# Reading a minibinder's interface with a nitroreductase

The starting design is a helical minibinder of 91 residues. It lays its second helix across the loops and strands of its target, a nitroreductase from the Terrabacteria group, while its fourth helix rests near the target's N-terminus. Every structure and binding outcome here comes from a prediction model, with nothing measured in the lab.

Target sequence: MLYGAEHVKAYEDSDGETGYDWGDQGAKILILTTVGRKSGEQRKNPLIFREVEGGYAIVSSNGGAPSHPAWHHNLLADPNVKVQIKGDRFAARARVATAEERAKIWPQMVEVWPDYDTYTTRTDREIPIVILERA

Starting binder sequence: SWEEAYATPGLRKAQKFRMSDKLDEYEDSYLMLKFGHPDALSPEIIERMDSMLQFMKDLLNSIKSAADFEELHESMKKFRRKLVKLYEKVF

Folding the sequences together gives this model.
């Protein structure tokens, strides 16, 4: 199936007609653009999201790997990001969800991607939730 | 050329950073398979991919010539091709 840059290209070219829906539990994809913390170049990632109070939530799961994904480190270094949801393209500011917010949002993410609970069993790090707020 | 990238200090630094960011993304794609789909990869494939990844990280940190840039570039291309094939089989 389409992953990485191929997924991003198909999504961007079709305003999400290809690549917006993911899996069979209702997961939806946004395209996140971050500034690479090492190179300064734009880096794009297709990510499962949900709309929440104040913005859009994404999960720094990396499949349950022991380290946060590169895009998480990028947005910590420069929280000014770009988001595309279907045909809607906007600037956003990223922030890590508070513990209270995470507790409320985590079940909402599991609802559309149950594997998030499985990933927590594979790592000792607390998998963060990032909130993307329209700038 | 790799000779130009190595010979010019500013270009050398920029190329190393560009390769480092790309390698981090290749690593994330691999880790998604390794940890997110642990039954999808044989131990032999995991050992090979782990070894290739470590080799590339070590080489990136010790670039001493244009030939090292070329070797790293070719290794990254090989790793990416293996990722694409693994994703096709898993998904």

Each variant is built on, and compared with, the best design so far, called the reference. Mutations are always in the binder, and the residues they touch belong to the target.

## 1. Asp21, Asp28 and Gly36

Q: Asp21 hydrogen-bonds to target Ser39, Asp28 to Asn62 and Ala70, and Gly36 to Gly63 and Arg122. Are glutamate in place of Asp21, lysine in place of Asp28 and glutamate in place of Gly36 likely to hurt the interaction?

A: Yes, badly, the model predicts. The binder takes a different pose, with Glu21 lacking a steady partner, Lys28 grazing Ala5, and Glu36 bonding to Asn45, Ala70 and Trp71. The original site may not accommodate these longer side chains.

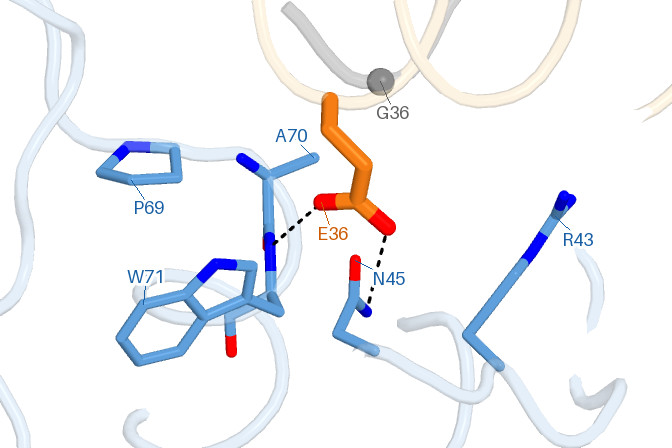
Glutamate in place of Gly36 near target Asn45, Ala70 and Trp71, poses overlaid, with old side chains gray, new ones orange and target residues blue. Throughout, dashed lines are the polar contacts of just the one model drawn; some don't hold up in repeat predictions, and the text doesn't count them.

## 2. Glu25, Asp28 and Met32

Q: Glu25 forms a salt bridge with target Arg43, Asp28 bonds to Asn62, and Met32 touches Gly63. Do leucine in place of Glu25, serine in place of Asp28 and phenylalanine in place of Met32 push affinity up or down?

A: Far down, by prediction. The pose shifts: Leu25 meets Gly4, Ala5 and Val8, Ser28 hardly reaches Asn62, and Phe32 finds Trp22 and Trp113. Greasy contacts apparently cannot make up for the polar ones lost.

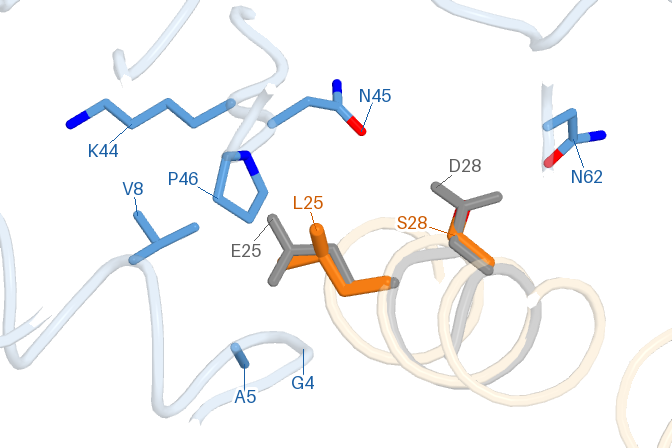
Leucine in place of Glu25 and serine in place of Asp28 near target Ala5, Val8 and Asn62, poses overlaid.

## 3. Glu25 and Gly36

Q: Glu25 pairs with target Arg43, and Gly36 bonds backbone to backbone with Gly63. Would aspartate in place of Glu25 and tyrosine in place of Gly36 make the binder stickier?

A: No, likely far less sticky. Asp25 keeps the salt bridge, but Tyr36 trades its backbone bonds for contact with Trp113, and binder Pro38 leaves Arg122. That close backbone approach probably depends on glycine's small size.

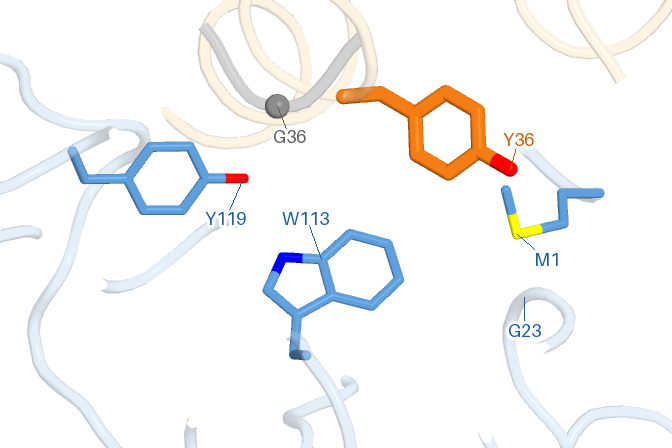
Tyrosine in place of Gly36 near target Trp113 and Tyr119, poses overlaid.

## 4. Asp24 and Phe91

Q: Asp24 pairs with target Arg37 and Lys38, while Phe91 brushes Met1. What's the binding verdict on glutamate in place of Asp24 and leucine in place of Phe91?

A: Indifferent: no real predicted change, so the reference stays. Glu24 keeps the salt bridges and Leu91 rests on Met1. Flexible basic partners can plausibly accommodate a longer acid.

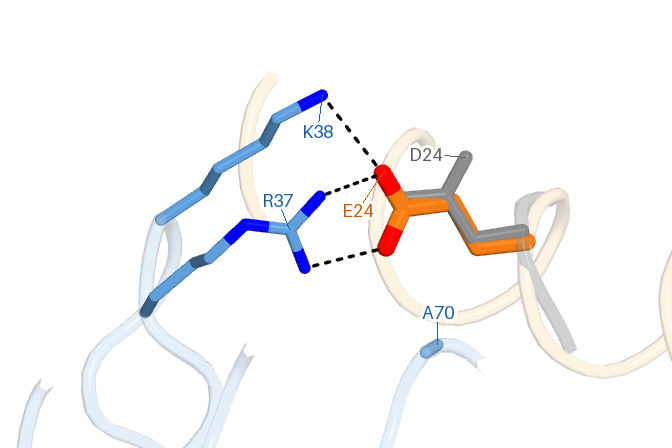
Glutamate in place of Asp24 beside target Arg37 and Lys38.

## 5. Ser20, Asp28 and Tyr87

Q: Ser20 bonds to target Lys38, Asp28 to Asn62 and Ala70's backbone, and Tyr87 touches Tyr3. Will aspartate in place of Ser20, asparagine in place of Asp28 and glutamate in place of Tyr87 hurt the interaction?

A: Yes, likely a great deal. Asp20 gains a salt bridge to Lys38 and Glu87 still touches Tyr3, but Asn28 loses the Ala70 bond. A carboxylate may accept that hydrogen bond better than an amide, though no mutation is isolated here.

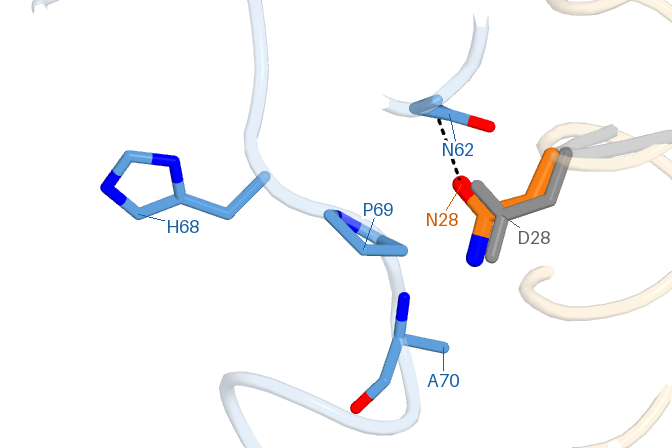
Asparagine in place of Asp28 beside target Asn62, Pro69 and Ala70.

## 6. Glu25 and Met32

Q: Glu25 pairs with target Arg43, and Met32 lies against Gly63. Which way do tyrosine in place of Glu25 and lysine in place of Met32 move affinity?

A: Steeply down, in the model. Tyr25 only skims the N-terminal region, Lys44 and Asn45, while Lys32 touches Asn62. Losing the charge partner for Arg43 is a likely contributor.

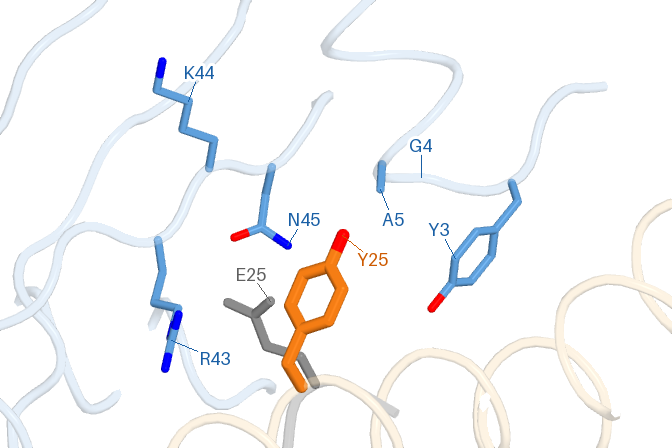
Tyrosine in place of Glu25 near target Tyr3, Arg43 and Asn45.

## 7. Arg18 and Tyr87

Q: Arg18 makes a salt bridge with target Glu41, and Tyr87 leans on Tyr3. Is the binder stickier with proline in place of Arg18 and arginine in place of Tyr87?

A: No, likely less sticky. Arg87 stays on Tyr3 and Pro18 touches Ser39 and Glu41, but the salt bridge is gone. Proline, lacking a backbone NH, may also strain the helix.

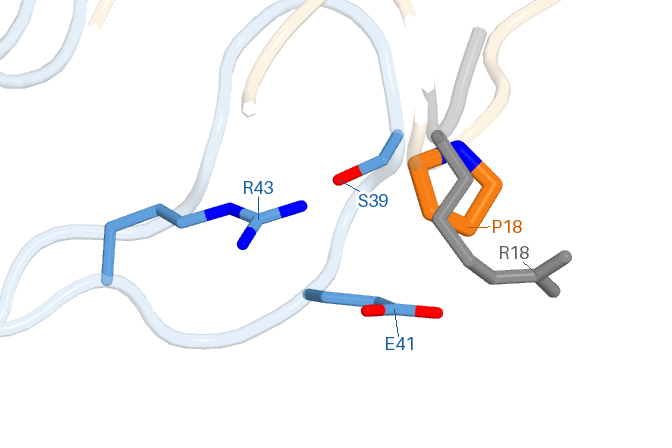
Proline in place of Arg18 near target Ser39 and Glu41.

## 8. Tyr87 and Phe91

Q: Tyr87 contacts target Tyr3, and Phe91 grazes Met1. What's the verdict on glutamine in place of Tyr87 and tyrosine in place of Phe91?

A: Indifferent: predicted binding is about level, and neither mutation is kept. Both new residues touch Tyr3, so the ring at 91 may compensate for the one removed at 87.

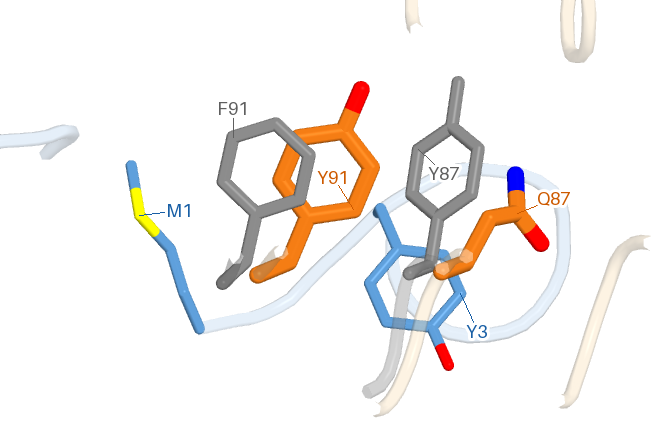
Glutamine in place of Tyr87 and tyrosine in place of Phe91 near target Met1 and Tyr3.

## 9. Ser29, Phe35 and Tyr87

Q: Ser29 has no steady partner, Phe35 covers target Gly64, Ala65 and Pro66, and Tyr87 touches Tyr3. Are glycine in place of Ser29, tyrosine in place of Phe35 and phenylalanine in place of Tyr87 likely to hurt?

A: No, they are predicted to help, and this variant becomes the reference. Gly29 barely meets Tyr3, Tyr35 keeps the old contacts, and Phe87 nestles among Met1, Leu2, Tyr3 and Trp22. A ring without a hydroxyl may suit that hydrophobic patch, though the credit belongs to the set.

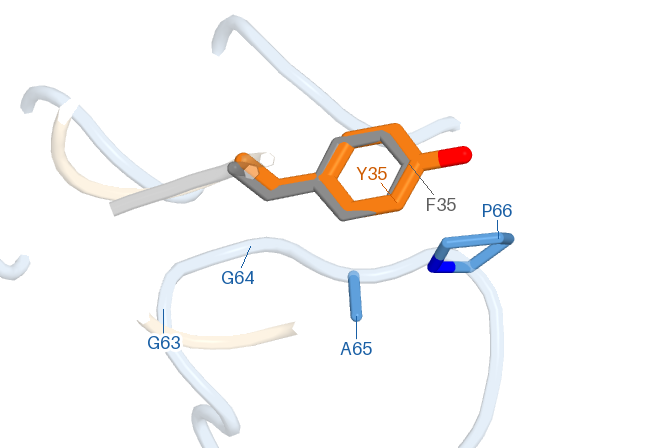
Tyrosine in place of Phe35 against target Gly64, Ala65 and Pro66.

## 10. Tyr35 and Gly36

Q: Tyr35 covers the target loop around Ala65, and Gly36 bonds to Gly63. Do arginine in place of Tyr35 and lysine in place of Gly36 raise or lower affinity?

A: They lower predicted affinity sharply, and the model cannot place the binder reliably. Long, positively charged side chains probably crowd this close fit.

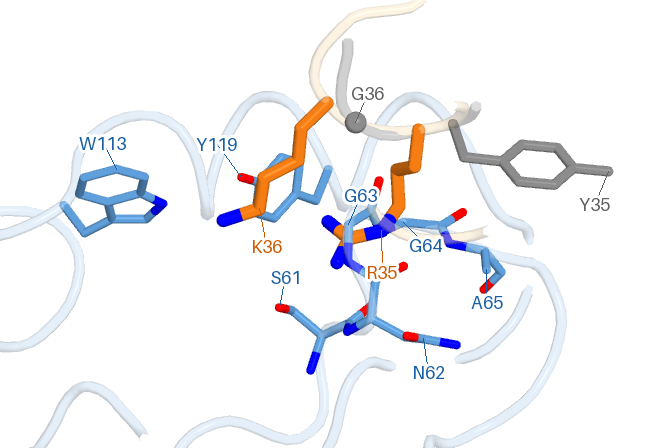
Arginine in place of Tyr35 and lysine in place of Gly36, set on the reference pose near target Gly63 and Ala65.

## 11. Glu25 and Asp28

Q: Glu25 holds target Arg43, and Asp28 holds Asn62 and Ala70. Would isoleucine in place of Glu25 and proline in place of Asp28 make a stickier binder?

A: No, likely much less sticky, with no trustworthy pose. Neither side chain can form hydrogen bonds, and proline may kink the main binding helix.

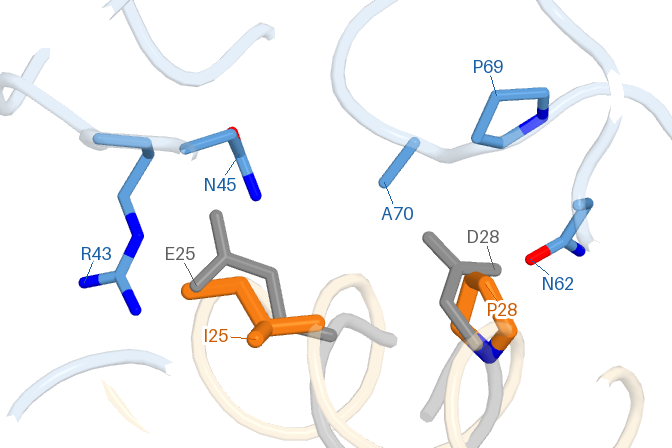
Isoleucine in place of Glu25 and proline in place of Asp28, set on the reference pose near target Arg43 and Asn62.

## 12. Asp21, Asp24 and Tyr35

Q: Asp21 bonds to target Ser39, Asp24 pairs with Arg37 and Lys38, and Tyr35 covers Ala65. What's the verdict on tryptophan in place of Asp21, glutamine in place of Asp24 and valine in place of Tyr35?

A: Unfavorable: far weaker predicted binding and an uncertain placement. Stripping acids from beside a basic loop, along with the ring at 35, probably removes too much support.

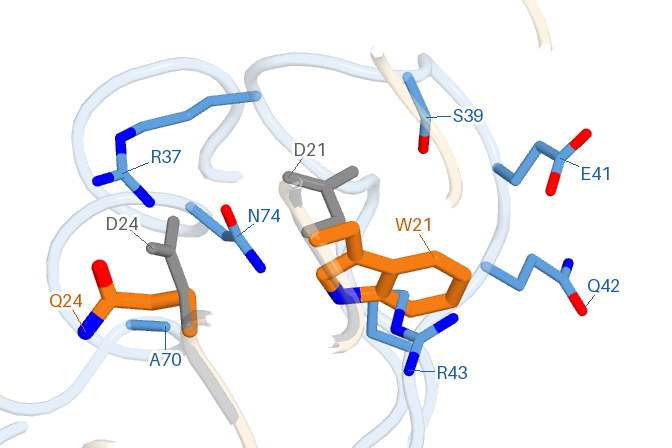
Tryptophan in place of Asp21 and glutamine in place of Asp24, set on the reference pose near target Arg37 and Ser39.

## 13. Glu25 and Asp28

Q: Glu25 pairs with target Arg43, and Asp28 sits between Asn62 and Pro69. Will phenylalanine in place of Glu25 and glutamine in place of Asp28 harm the interaction?

A: Yes, likely severely. The binder slides, putting Phe25 on Gly4, Asn45 and Pro46 and leaving Gln28 only glancing contacts. Binder Arg18 also loses Glu41, suggesting that the acids help keep the helix in register.

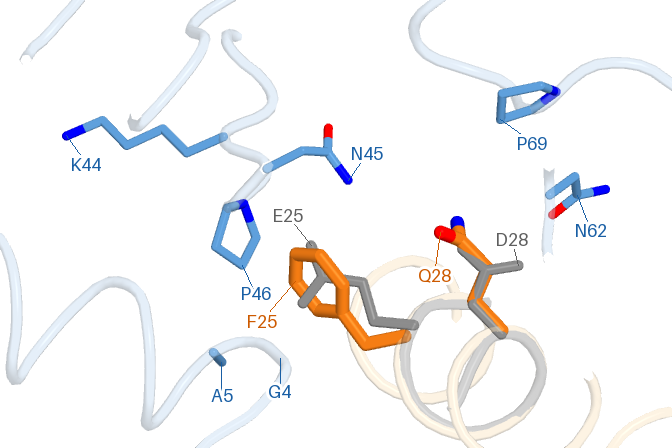
Phenylalanine in place of Glu25 and glutamine in place of Asp28 near target Asn45, Pro46 and Asn62, poses overlaid.

## 14. Met32, Tyr35 and Phe87

Q: Met32 now touches target Asn62, Tyr35 the Ala65 loop, and Phe87 the Trp22 patch. Where does affinity go with lysine in place of Met32, leucine in place of Tyr35 and methionine in place of Phe87?

A: Far down, by prediction, and no dependable pose emerges. Flat rings may fit these surfaces better than aliphatic chains, though the added charge could also matter.

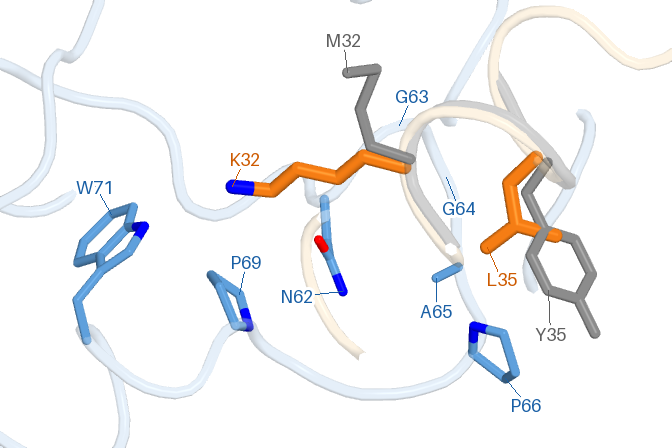
Lysine in place of Met32 and leucine in place of Tyr35, set on the reference pose near target Asn62 and Ala65.

## 15. Asp21 and Asp24

Q: Asp21 and Asp24 grip the target loop from Arg37 to Ser39. Do tryptophan in place of Asp21 and tyrosine in place of Asp24 add stickiness?

A: No, the binder is likely far less sticky. Trp21 moves to Gln42 and Arg43, Tyr24 just grazes Arg43, and binder Arg18 and Ser20 lose their bonds to Glu41 and Lys38. This loop seems to prefer acids to bulky rings.

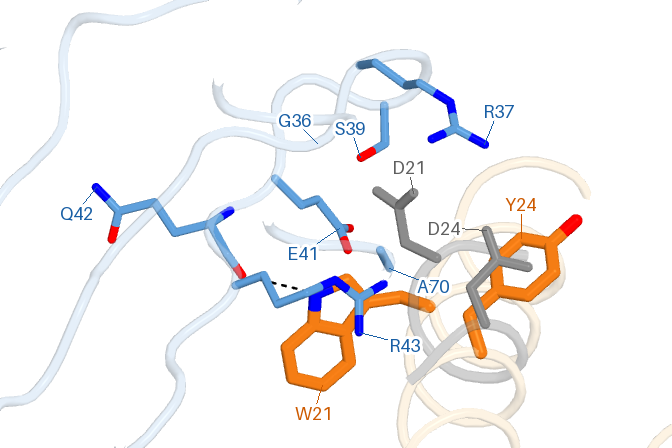
Tryptophan in place of Asp21 and tyrosine in place of Asp24 near target Arg37, Gln42 and Arg43.

## 16. Arg18 and Phe87

Q: Arg18 pairs with target Glu41, and Phe87 fills the patch by Trp22. What's the verdict on lysine in place of Arg18 and lysine in place of Phe87?

A: Unfavorable: much weaker predicted binding. Lys18 touches Glu41 without a salt bridge, and Lys87 retains only Tyr3. Lysine probably matches neither arginine's reach nor the ring's hydrophobic surface.

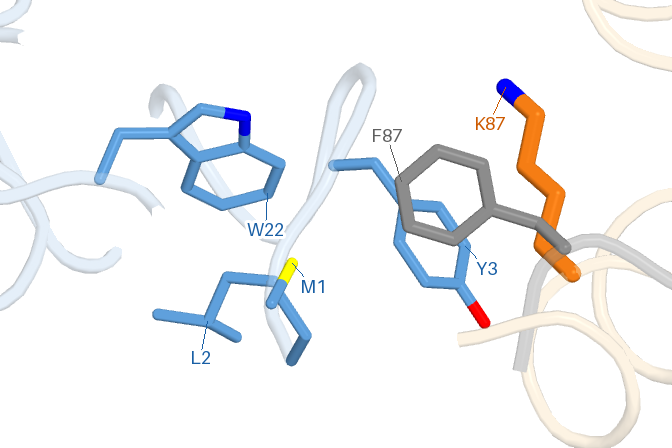
Lysine in place of Phe87 near target Met1, Leu2, Tyr3 and Trp22.

## 17. Phe17, Asp28 and Phe87

Q: Phe17 rests on target Lys38 and Ser39, Asp28 bonds to Asn62 and Ala70, and Phe87 meets Trp22 and the N-terminus. Are methionine in place of Phe17, asparagine in place of Asp28 and leucine in place of Phe87 likely to hurt?

A: Yes, heavily, and the predicted placement becomes unreliable. No contacts are available to explain it, but asparagine at 28 also features in variant 5, making it a suspect.

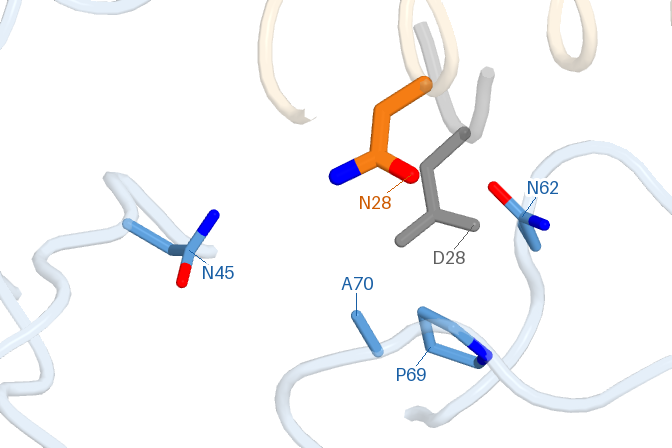
Asparagine in place of Asp28, set on the reference pose near target Asn62, Pro69 and Ala70.

## 18. Phe17 and His37

Q: Phe17 lies on target Lys38 and Ser39, while His37 skims Asp115, Tyr119 and Arg122. Do glycine in place of Phe17 and tyrosine in place of His37 push affinity up or down?

A: Up, the model predicts, and both mutations are kept. Gly17 gives up most of its contact, while Tyr37 lies against Asp115 and Tyr119 and hydrogen-bonds to both. Tyrosine's longer reach is a plausible explanation, though it is not tested alone.

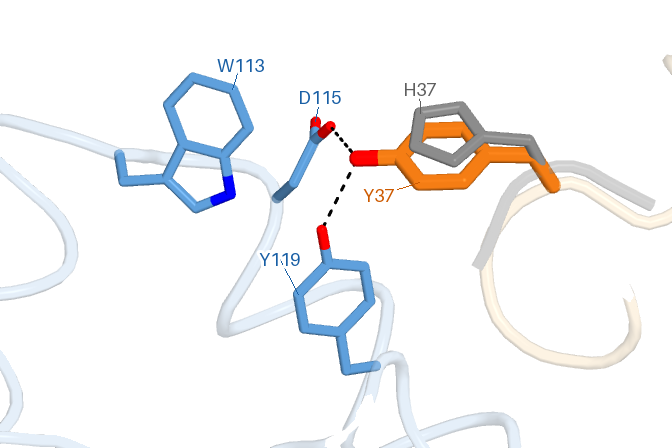
Tyrosine in place of His37 beside target Trp113, Asp115 and Tyr119.

## What this target wants

Variant 18 is the best design overall, with a confidently modelled interface and far better predicted binding than the start. It carries Gly29, Tyr35 and Phe87 from variant 9, plus Gly17 and Tyr37.

Final binder sequence: SWEEAYATPGLRKAQKGRMSDKLDEYEDGYLMLKYGYPDALSPEIIERMDSMLQFMKDLLNSIKSAADFEELHESMKKFRRKLVKLFEKVF

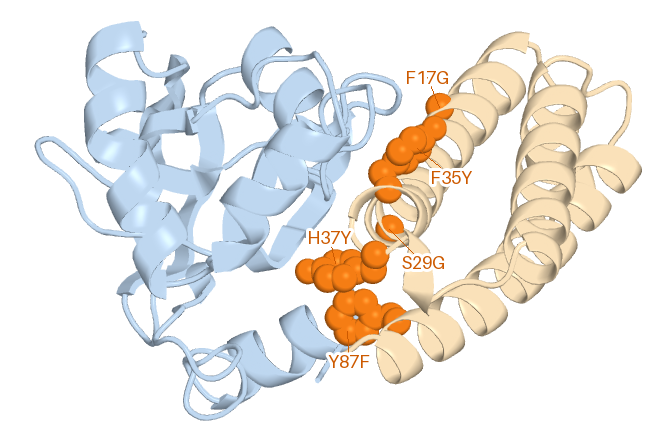
The final complex, with the target pale blue, the binder pale orange and side chains that differ from the start as orange spheres.

The predictions favor an acidic face on the binder's second helix: Asp21 for target Ser39, aspartate or glutamate at 24 for Lys38, Glu25 for Arg43, and Asp28 for Asn62 and Ala70. Binder Arg18 adds a salt bridge to target Glu41.

Further along, they favor Met32 against target Asn62 and Gly63, an aromatic ring at 35 over Ala65 and Pro66, glycine at 36 for backbone bonding to Gly63, and tyrosine at 37 for Asp115 and Tyr119. On the fourth helix, phenylalanine at 87 suits the target's Met1, Leu2, Tyr3 and Trp22.

They argue against trading the acids for bulky or uncharged residues, putting proline in the binding helix, adding a large side chain at 36, or placing a charge at 87. Every variant that alters Asp21, Glu25, Asp28, Met32 or Gly36 fares far worse in the model, but mutations always come in groups, so each position's share remains an inference.